# Reading a nanobody interface, one mutation at a time

The target was an SMI1/KNR4 family protein from Fusobacterium; the sequence used may be only one domain of it. The binder was a nanobody, a single antibody domain that grips mainly through three loops, CDR1, CDR2 and CDR3. Both chains are numbered sequentially from the first residue shown.

Target sequence: MVEGKKIIEIKKEIQSILKKKNELFILNNITVDIVTDTLLNYFIVFEKENYFAEIIVGKDEYAPYKFVYFDMIGGNDKIPEILYIWFDNEETTIQDIIENINKALDYFITY

Starting binder sequence: DVQLVESGGGLVQPGGSLRLSCAASESFLSVGGMAWYRQGPGEQRELVAVIMTDGKALYADSVKGRFTISRDNAKNMVYLLMSNLRPEDTAVYYCNRNEDSPWGQGTQVTVSS

Predicted complex (target, then binder):
Amino acid sequence: MVEGKKIIEIKKEIQSILKKKNELFILNNITVDIVTDTLLNYFIVFEKENYFAEIIVGKDEYAPYKFVYFDMIGGNDKIPEILYIWFDNEETTIQDIIENINKALDYFITY
Amino acid sequence: DVQLVESGGGLVQPGGSLRLSCAASESFLSVGGMAWYRQGPGEQRELVAVIMTDGKALYADSVKGRFTISRDNAKNMVYLLMSNLRPEDTAVYYCNRNEDSPWGQGTQVTVSS
Repeated sequence: MVEGKKIIEIKKEIQSILKKKNELFILNNITVDIVTDTLLNYFIVFEKENYFAEIIVGKDEYAPYKFVYFDMIGGNDKIPEILYIWFDNEETTIQDIIENINKALDYFITY
Repeated sequence: DVQLVESGGGLVQPGGSLRLSCAASESFLSVGGMAWYRQGPGEQRELVAVIMTDGKALYADSVKGRFTISRDNAKNMVYLLMSNLRPEDTAVYYCNRNEDSPWGQGTQVTVSS
């Protein structure tokens, strides 16, 4: 429905972001693993040495996010850390999603 | 508003096992990273395990090989299986998404003979 069209658009925008950052992923030894890629669901895991991040796109009535979720965890020290969390809500525009996902990925890339 | 409820704690002898459970007042735990923390007497709360949506987990060195974090997304549950428990594992255990989210009451684990 209307939400499905938004999810497809958001997924397309995130795919575009990943394509633009691909050279940075390679230069920083970041592996990109697309775990789910269906019409309405997109799930990517990123790995860099001892750090991991994930992007989740899709509708889940019970999730804390509306369409998009990002987090980053790390374990270089003796204690793991949750280093970054961002997700959208009812007030978040698609442009806000693009800006925040770019910011989150840049944080992960440069961490 | 989501409330987190930890359970499964108790008194156990050294070398024993316990399984902690984390439930939410609504289906909150099925997607996104979740973590277990613990706070011993007079200590700061520390993260002991974290699990990503895909099941990838990281552990503090102090619990590696003894604790297993897991999730059952269909039941909206996160677990901490604790094995070979030691007196230094005595603490109140909490589950949470991050430190900025509201904390539950926790569940007490006491390892003593």

## The site and the starting design

The structures were modelled, and each outcome below is a predicted change in binding, not something measured.

The site on the target was mostly a face of strands with neighbouring loops. One part was largely nonpolar, with the target's Val35, Phe43, Val45 and Ile56, and the acidic Glu47 and Glu54 close by. Another held Ile73, Pro80, Ile82 and Ile85. Tyr62, Pro64, Tyr65, Tyr69 and Asp71 completed much of the rest.

In the starting model, the binder's CDR1 met the target's tyrosines through Ser27 and Val31, while the backbone of Gly33 hydrogen-bonded to Tyr69 and Asp71. CDR2 covered the strands: Met52 and Leu58 both touched Phe52 and Ile73, and Asp54 lay against Phe43, near Glu54. From CDR3, Arg97 hydrogen-bonded to Tyr69 and Asn98 sat on Ile85. This design was the first running best.

## Asn98Val

The short version for Asn98Val: likely worse binding, so the starting design remained the running best. The binder's Asn98, in CDR3, had rested on the target's Ile85. Valine is nonpolar and might seem a natural partner for isoleucine, but the model did not settle on a reliable placement for this variant. The contacts therefore do not explain the result.

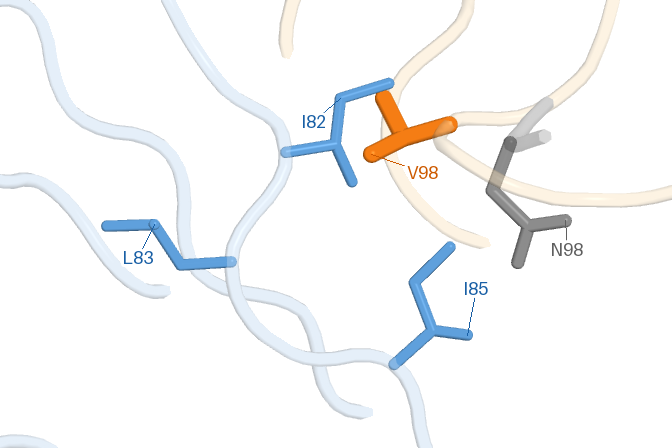
Asn98Val laid onto the earlier design's pose, near the target's Ile82, Leu83 and Ile85, with the old side chain gray, the new one orange and the target blue. Here and below, any dashes link polar atoms that lie close in one sampled model; a bond that most other predictions lack is treated as absent in the text.

## Arg97Tyr

Taken alone, the Arg97Tyr variant was predicted to bind the target less tightly than the running best, which stayed in place. Arg97, next door in CDR3, had made a hydrogen bond to the target's Tyr69. Tyrosine is aromatic and uncharged, and no trustworthy interface was modelled with it. Losing arginine's positive charge may have hurt, though the contacts cannot confirm that.

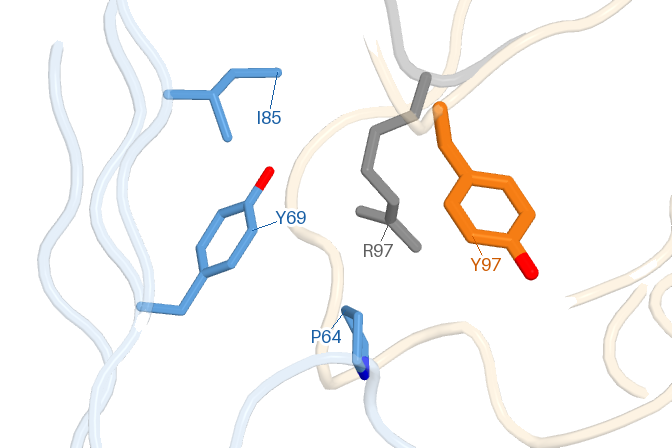
Arg97Tyr laid onto the earlier design's pose, with the target's Pro64, Tyr69 and Ile85.

## Gly32Thr

Gly32Thr left the binder's predicted hold on the target looser than in the running best, and was not carried forward. Gly32, in CDR1, had only grazed the target's Glu54, Ile56, Tyr69 and Asp71. Threonine adds a branched side chain at this close approach. Crowding is a reasonable inference, but the variant's binding pose was too uncertain to show it.

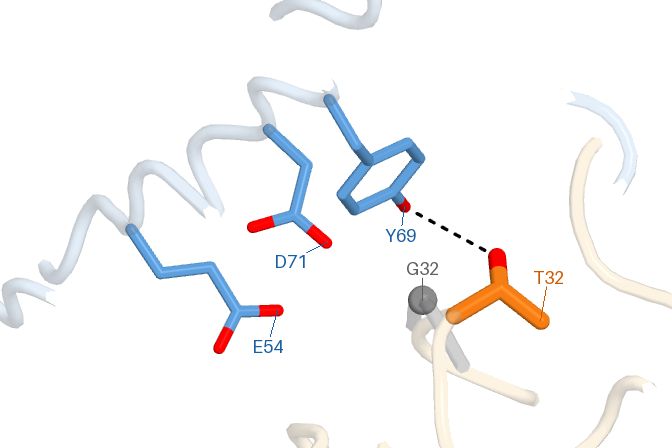
Gly32Thr beside the target's Glu54, Tyr69 and Asp71.

## Gly32Ile, Ala35Met and Arg97Leu

The short version for Gly32Ile, Ala35Met and Arg97Leu together: likely worse binding, and the starting design was kept. Gly32 and Ala35 had made only slight contact with the target, Ala35 with Ile82, whereas Arg97 had its hydrogen bond to Tyr69. All three replacements were larger or more nonpolar, and the model gave no dependable view of where they went. The loss cannot be assigned to any one of them.

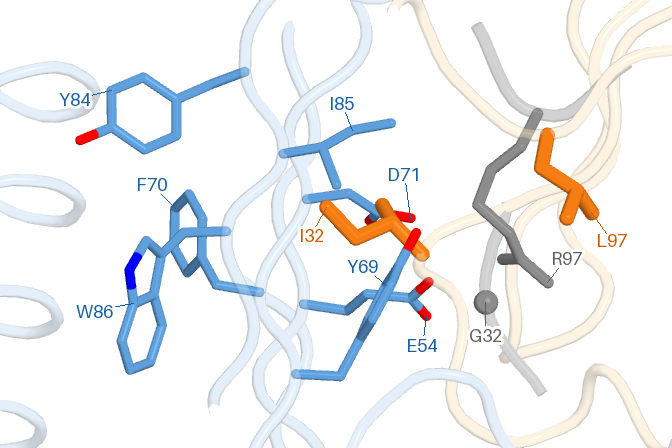
Gly32Ile and Arg97Leu laid onto the earlier design's pose, near the target's Glu54, Tyr69, Asp71 and Ile85.

## Ser27Pro

Taken alone, the Ser27Pro variant was predicted to bind the target about as tightly as the running best. With no gain to carry forward, the starting design stayed. Ser27, early in CDR1, had touched the target's Tyr62, and Pro27 touched the same residue. That unchanged contact probably accounts for the similar result.

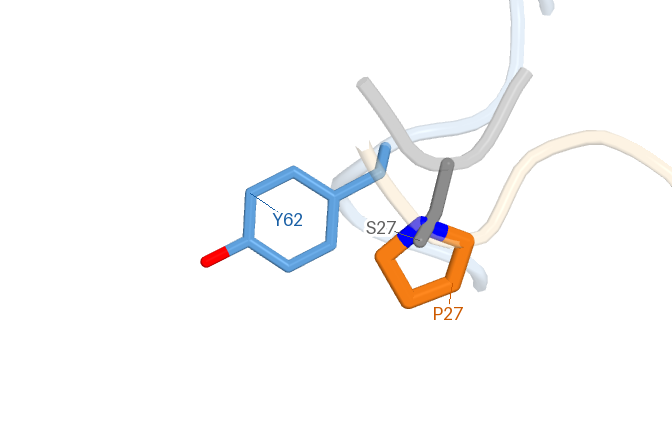
Ser27Pro against the target's Tyr62.

## Ala35Gly, Asp54Phe and Leu58Ile

Ala35Gly, Asp54Phe and Leu58Ile together left the binder's predicted hold on the target far tighter than in the running best, and this variant replaced it. In CDR2, Asp54 had touched the target's Phe43 with its negative charge close to that of Glu54. Phe54 instead reached Val35, Phe43, Val45 and Ile56. Ile58 kept Leu58's contacts with Phe52, Ile73 and Gly74 and added Pro80, while Gly35 made no steady contact. The binder's Lys56 also formed a salt bridge with the target's Glu47. Swapping a charge for a nonpolar ring in a nonpolar patch is a plausible source of the gain, but the three mutations were not separated here.

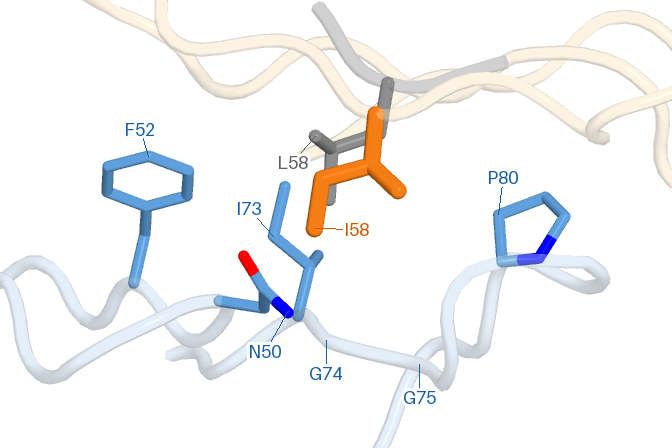
Leu58Ile with the target's Phe52, Ile73, Gly74 and Pro80.

## Phe54Gln

The short version for Phe54Gln: likely worse binding, so Phe54 stayed in the running best. Gln54 still touched the target's Val35 and Phe43 but gave up Val45 and Ile56. A polar side chain probably suits this nonpolar patch less well than phenylalanine does.

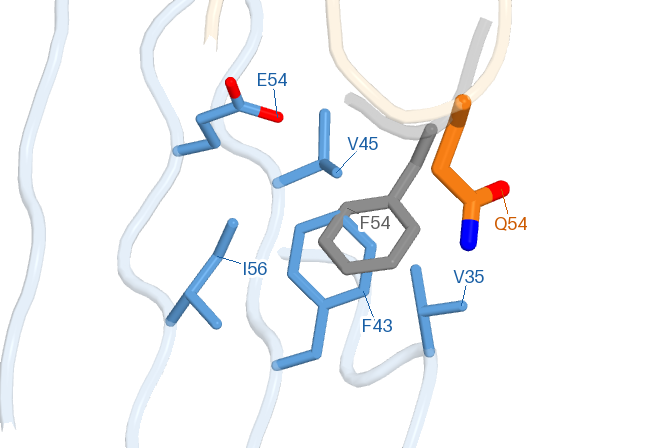
Phe54Gln among the target's Val35, Phe43, Val45, Glu54 and Ile56.

## Phe28Val, Ser30Thr and Gly32Ser

Taken together, the Phe28Val, Ser30Thr and Gly32Ser mutations were predicted to make binding far weaker than in the running best, which was retained. All three lie in CDR1. Val28 made firmer contact with the target's Tyr62 than Phe28 had, and Ser32 now pressed on Tyr69. Meanwhile, the binder's Phe54 lost its contacts with Val35 and Ile56. The new CDR1 contacts may have come at the expense of CDR2, but this variant cannot say which mutation was responsible.

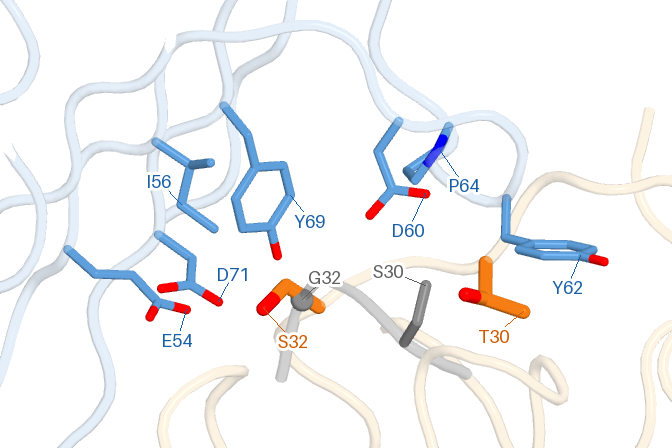
Gly32Ser and Ser30Thr near the target's Glu54, Asp60, Tyr62, Tyr69 and Asp71.

## Arg97Glu

Arg97Glu left the binder's predicted hold on the target much looser than in the running best, and was dropped. In this running best, Arg97 had only brushed the target's Pro64, so there was little contact to lose. The mutation reversed the charge from positive to negative, which may matter beyond direct contact. With no dependable pose for the variant, that remains a guess.

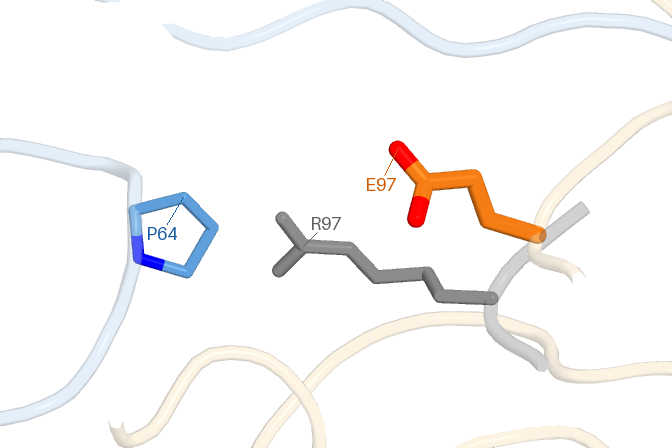
Arg97Glu beside the target's Pro64.

## Val31Leu, Met52Phe and Phe54Leu

The short version for Val31Leu, Met52Phe and Phe54Leu together: likely far worse binding, with no change to the running best. Val31 had touched the target's Ile56 and Tyr65, Met52 had spanned Phe52, Ala53, Glu54, Asp71 and Ile73, and Phe54 had filled the patch around Phe43. Every replacement was nonpolar, so polarity does not explain the drop. The altered sizes and shapes may not have fitted together, but the modelled pose was too unsure to tell.

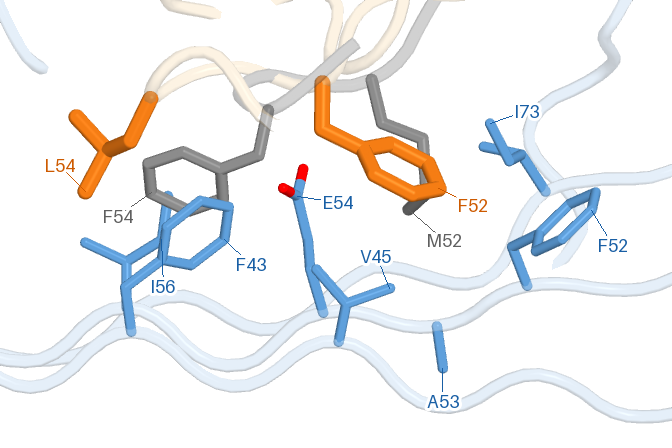
Met52Phe and Phe54Leu near the target's Phe43, Val45, Phe52, Glu54, Ile56 and Ile73.

## Ser27Asp, Val31Tyr and Lys56Tyr

Taken together, the Ser27Asp, Val31Tyr and Lys56Tyr mutations were predicted to bind the target far less tightly than the running best, which was kept. Ser27 had touched the target's Tyr62, Val31 had touched Ile56 and Tyr65, and Lys56 had combined contacts to Val45 and Phe52 with its salt bridge to Glu47. Tyrosine at position 56 cannot supply that positive charge, one possible cost among several. No firm interface emerged, and the three effects remain tangled.

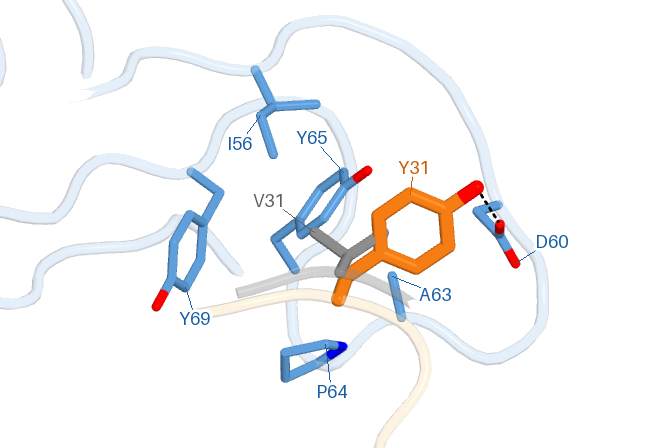
Val31Tyr near the target's Ile56, Pro64, Tyr65 and Tyr69.

## Gly32Ser

Gly32Ser left the binder's predicted hold on the target looser than in the running best, and glycine was kept. Ser32 pressed on the target's Tyr69, but neighbouring contacts shifted: the backbone of Gly33 kept its hydrogen bond to Tyr69 and lost the one to Asp71, Val31 left Tyr65, and Phe54 left Ile56. Even a small side chain may crowd this spot. The mutation was therefore unfavorable by itself, though that does not clear its two companions in the earlier CDR1 variant.

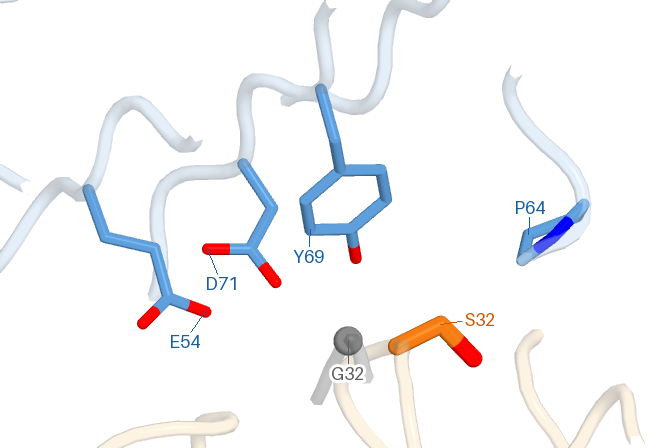
Gly32Ser with the target's Glu54, Pro64, Tyr69 and Asp71.

## Phe54Leu

The short version for Phe54Leu: likely better binding, and this variant became the running best. Leu54 held the same four target residues as Phe54, namely Val35, Phe43, Val45 and Ile56, and its backbone gained a hydrogen bond to Glu54. The salt bridge from the binder's Lys56 to Glu47 disappeared. Leucine, smaller but still nonpolar, may simply fit the patch better. The same mutation had appeared in a three-part variant that fared badly, so the trouble there probably lay with its companions or the combination.

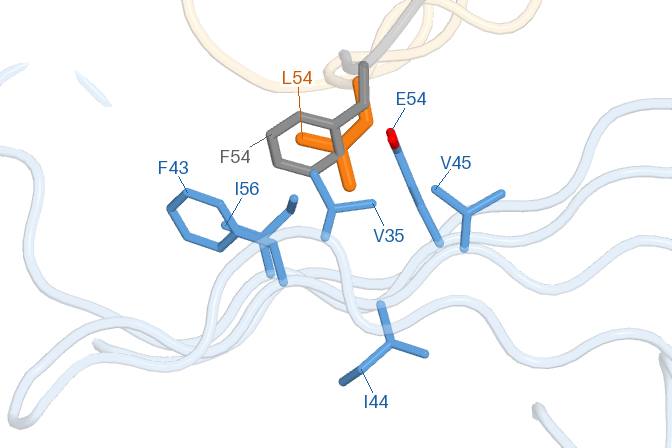
Phe54Leu within the target's Val35, Phe43, Val45, Glu54 and Ile56.

## Gly33Pro

Taken alone, the Gly33Pro variant was predicted to bind the target far more tightly than the running best, and it took over that role. Gly33 had offered backbone hydrogen bonds to the target's Tyr69 and Asp71. Pro33 gave these up and instead made side-chain contact with both residues, as well as with Ile82 and Ile85. The added nonpolar surface probably more than repaid the lost hydrogen bonds.

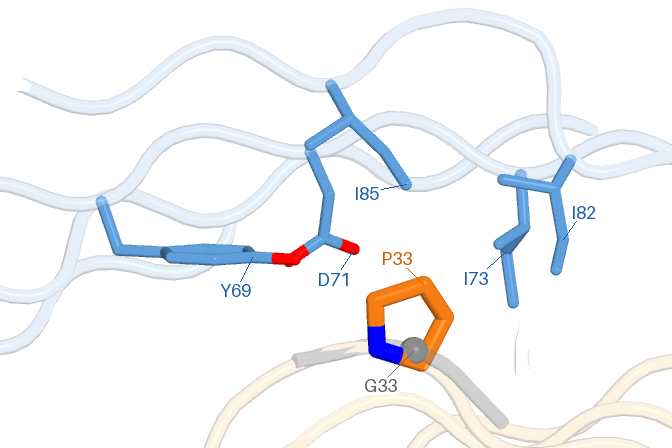
Gly33Pro against the target's Tyr69, Asp71, Ile82 and Ile85.

## Leu54Asp

Leu54Asp left the binder's predicted hold on the target far looser than in the running best, so Leu54 stayed. Asp54 kept contact with the target's Phe43 and Val45, but lost Val35, Ile56 and the backbone hydrogen bond to Glu54. It also brought a negative charge close to that glutamate. A charged side chain in a nonpolar patch, with a like charge nearby, is a likely cause.

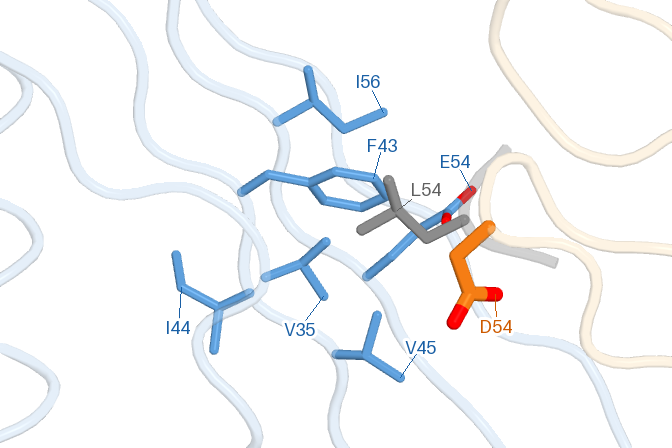
Leu54Asp with the target's Val35, Phe43, Val45, Glu54 and Ile56.

## Leu54Phe

The short version for Leu54Phe: likely worse binding, and the running best was unchanged. Phe54 kept the target's Phe43, Val45 and Ile56 and the backbone hydrogen bond to Glu54, but lost Val35. The binder's Pro33 also lost Ile85. Lys56 regained its salt bridge to Glu47, evidently not enough to compensate. The larger ring may fit less neatly than leucine, in line with the earlier comparison of the two.

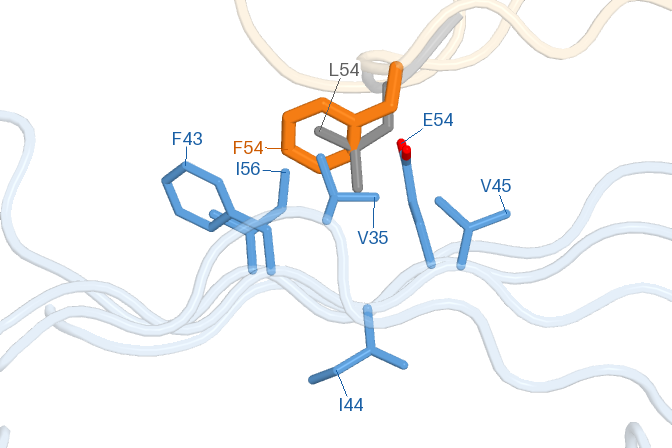
Leu54Phe with the target's Val35, Phe43, Val45, Glu54 and Ile56.

## Leu54Lys

Taken alone, the Leu54Lys variant was predicted to bind the target far less tightly than the running best, so leucine was retained. Lys54 kept only Phe43 from Leu54's set of contacts. The binder's Pro33 lost Ile85, and Lys56 lost Val45. Although lysine's charge is opposite to that of the target's Glu54, this did not rescue binding in the model, probably because the surrounding patch is mostly nonpolar.

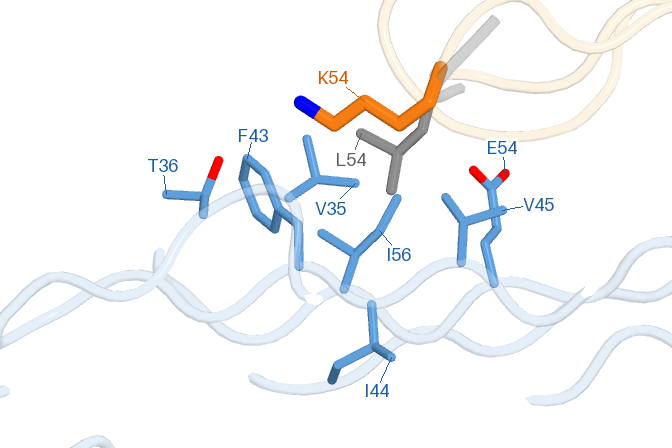
Leu54Lys near the target's Val35, Phe43, Val45, Glu54 and Ile56.

## The overall best

The overall best was the variant that introduced Gly33Pro. Relative to the starting design it carried Gly33Pro, Ala35Gly, Asp54Leu and Leu58Ile, and it was predicted to bind far more tightly.

Final binder sequence: DVQLVESGGGLVQPGGSLRLSCAASESFLSVGPMGWYRQGPGEQRELVAVIMTLGKAIYADSVKGRFTISRDNAKNMVYLLMSNLRPEDTAVYYCNRNEDSPWGQGTQVTVSS

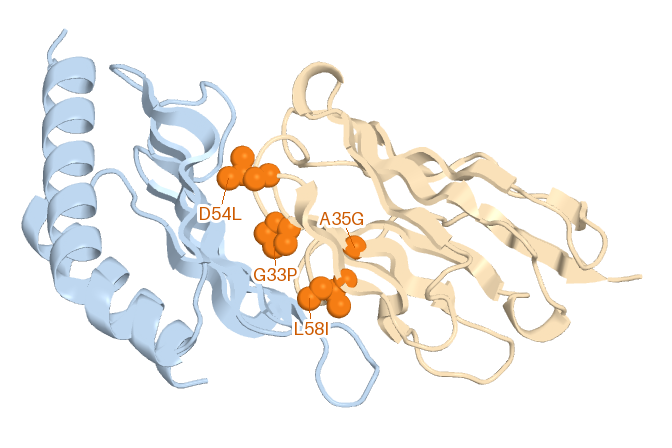
The whole final complex, with the target pale blue, the binder pale orange and the side chains that differ from the start shown as orange spheres.

## What this target wants from a binder

The predictions favor a nonpolar side chain of moderate size at binder position 54, facing the target's Val35, Phe43, Val45 and Ile56. Leucine did best there. Phenylalanine was somewhat less suitable, glutamine was worse than phenylalanine, and either charge was strongly unfavorable in place of leucine.

At position 33, they favor proline over glycine, with contact to Tyr69, Asp71, Ile82 and Ile85 outweighing lost backbone hydrogen bonds. No other side chain was tried there. Position 32 is best left as glycine: serine and threonine each looked worse alone, and isoleucine appeared only in an unfavorable group.

In CDR3, arginine at 97 is worth keeping, since tyrosine and glutamate each lowered predicted binding, though the contacts do not fully show why. Asparagine at 98 was preferred to valine, again without a clear reason. Position 27 was more tolerant, with serine and proline about equal against Tyr62.

Other lessons are softer. Gly35 and Ile58 arrived in a favorable group and were never tested separately. Val31, Met52 and Lys56 touch the target in the final model, but changes to them were tried only in unfavorable groups, so keeping them is the cautious choice. The broad advice is to match nonpolar patches with well-fitting nonpolar side chains, avoid placing charge within them, and leave tight spots uncrowded.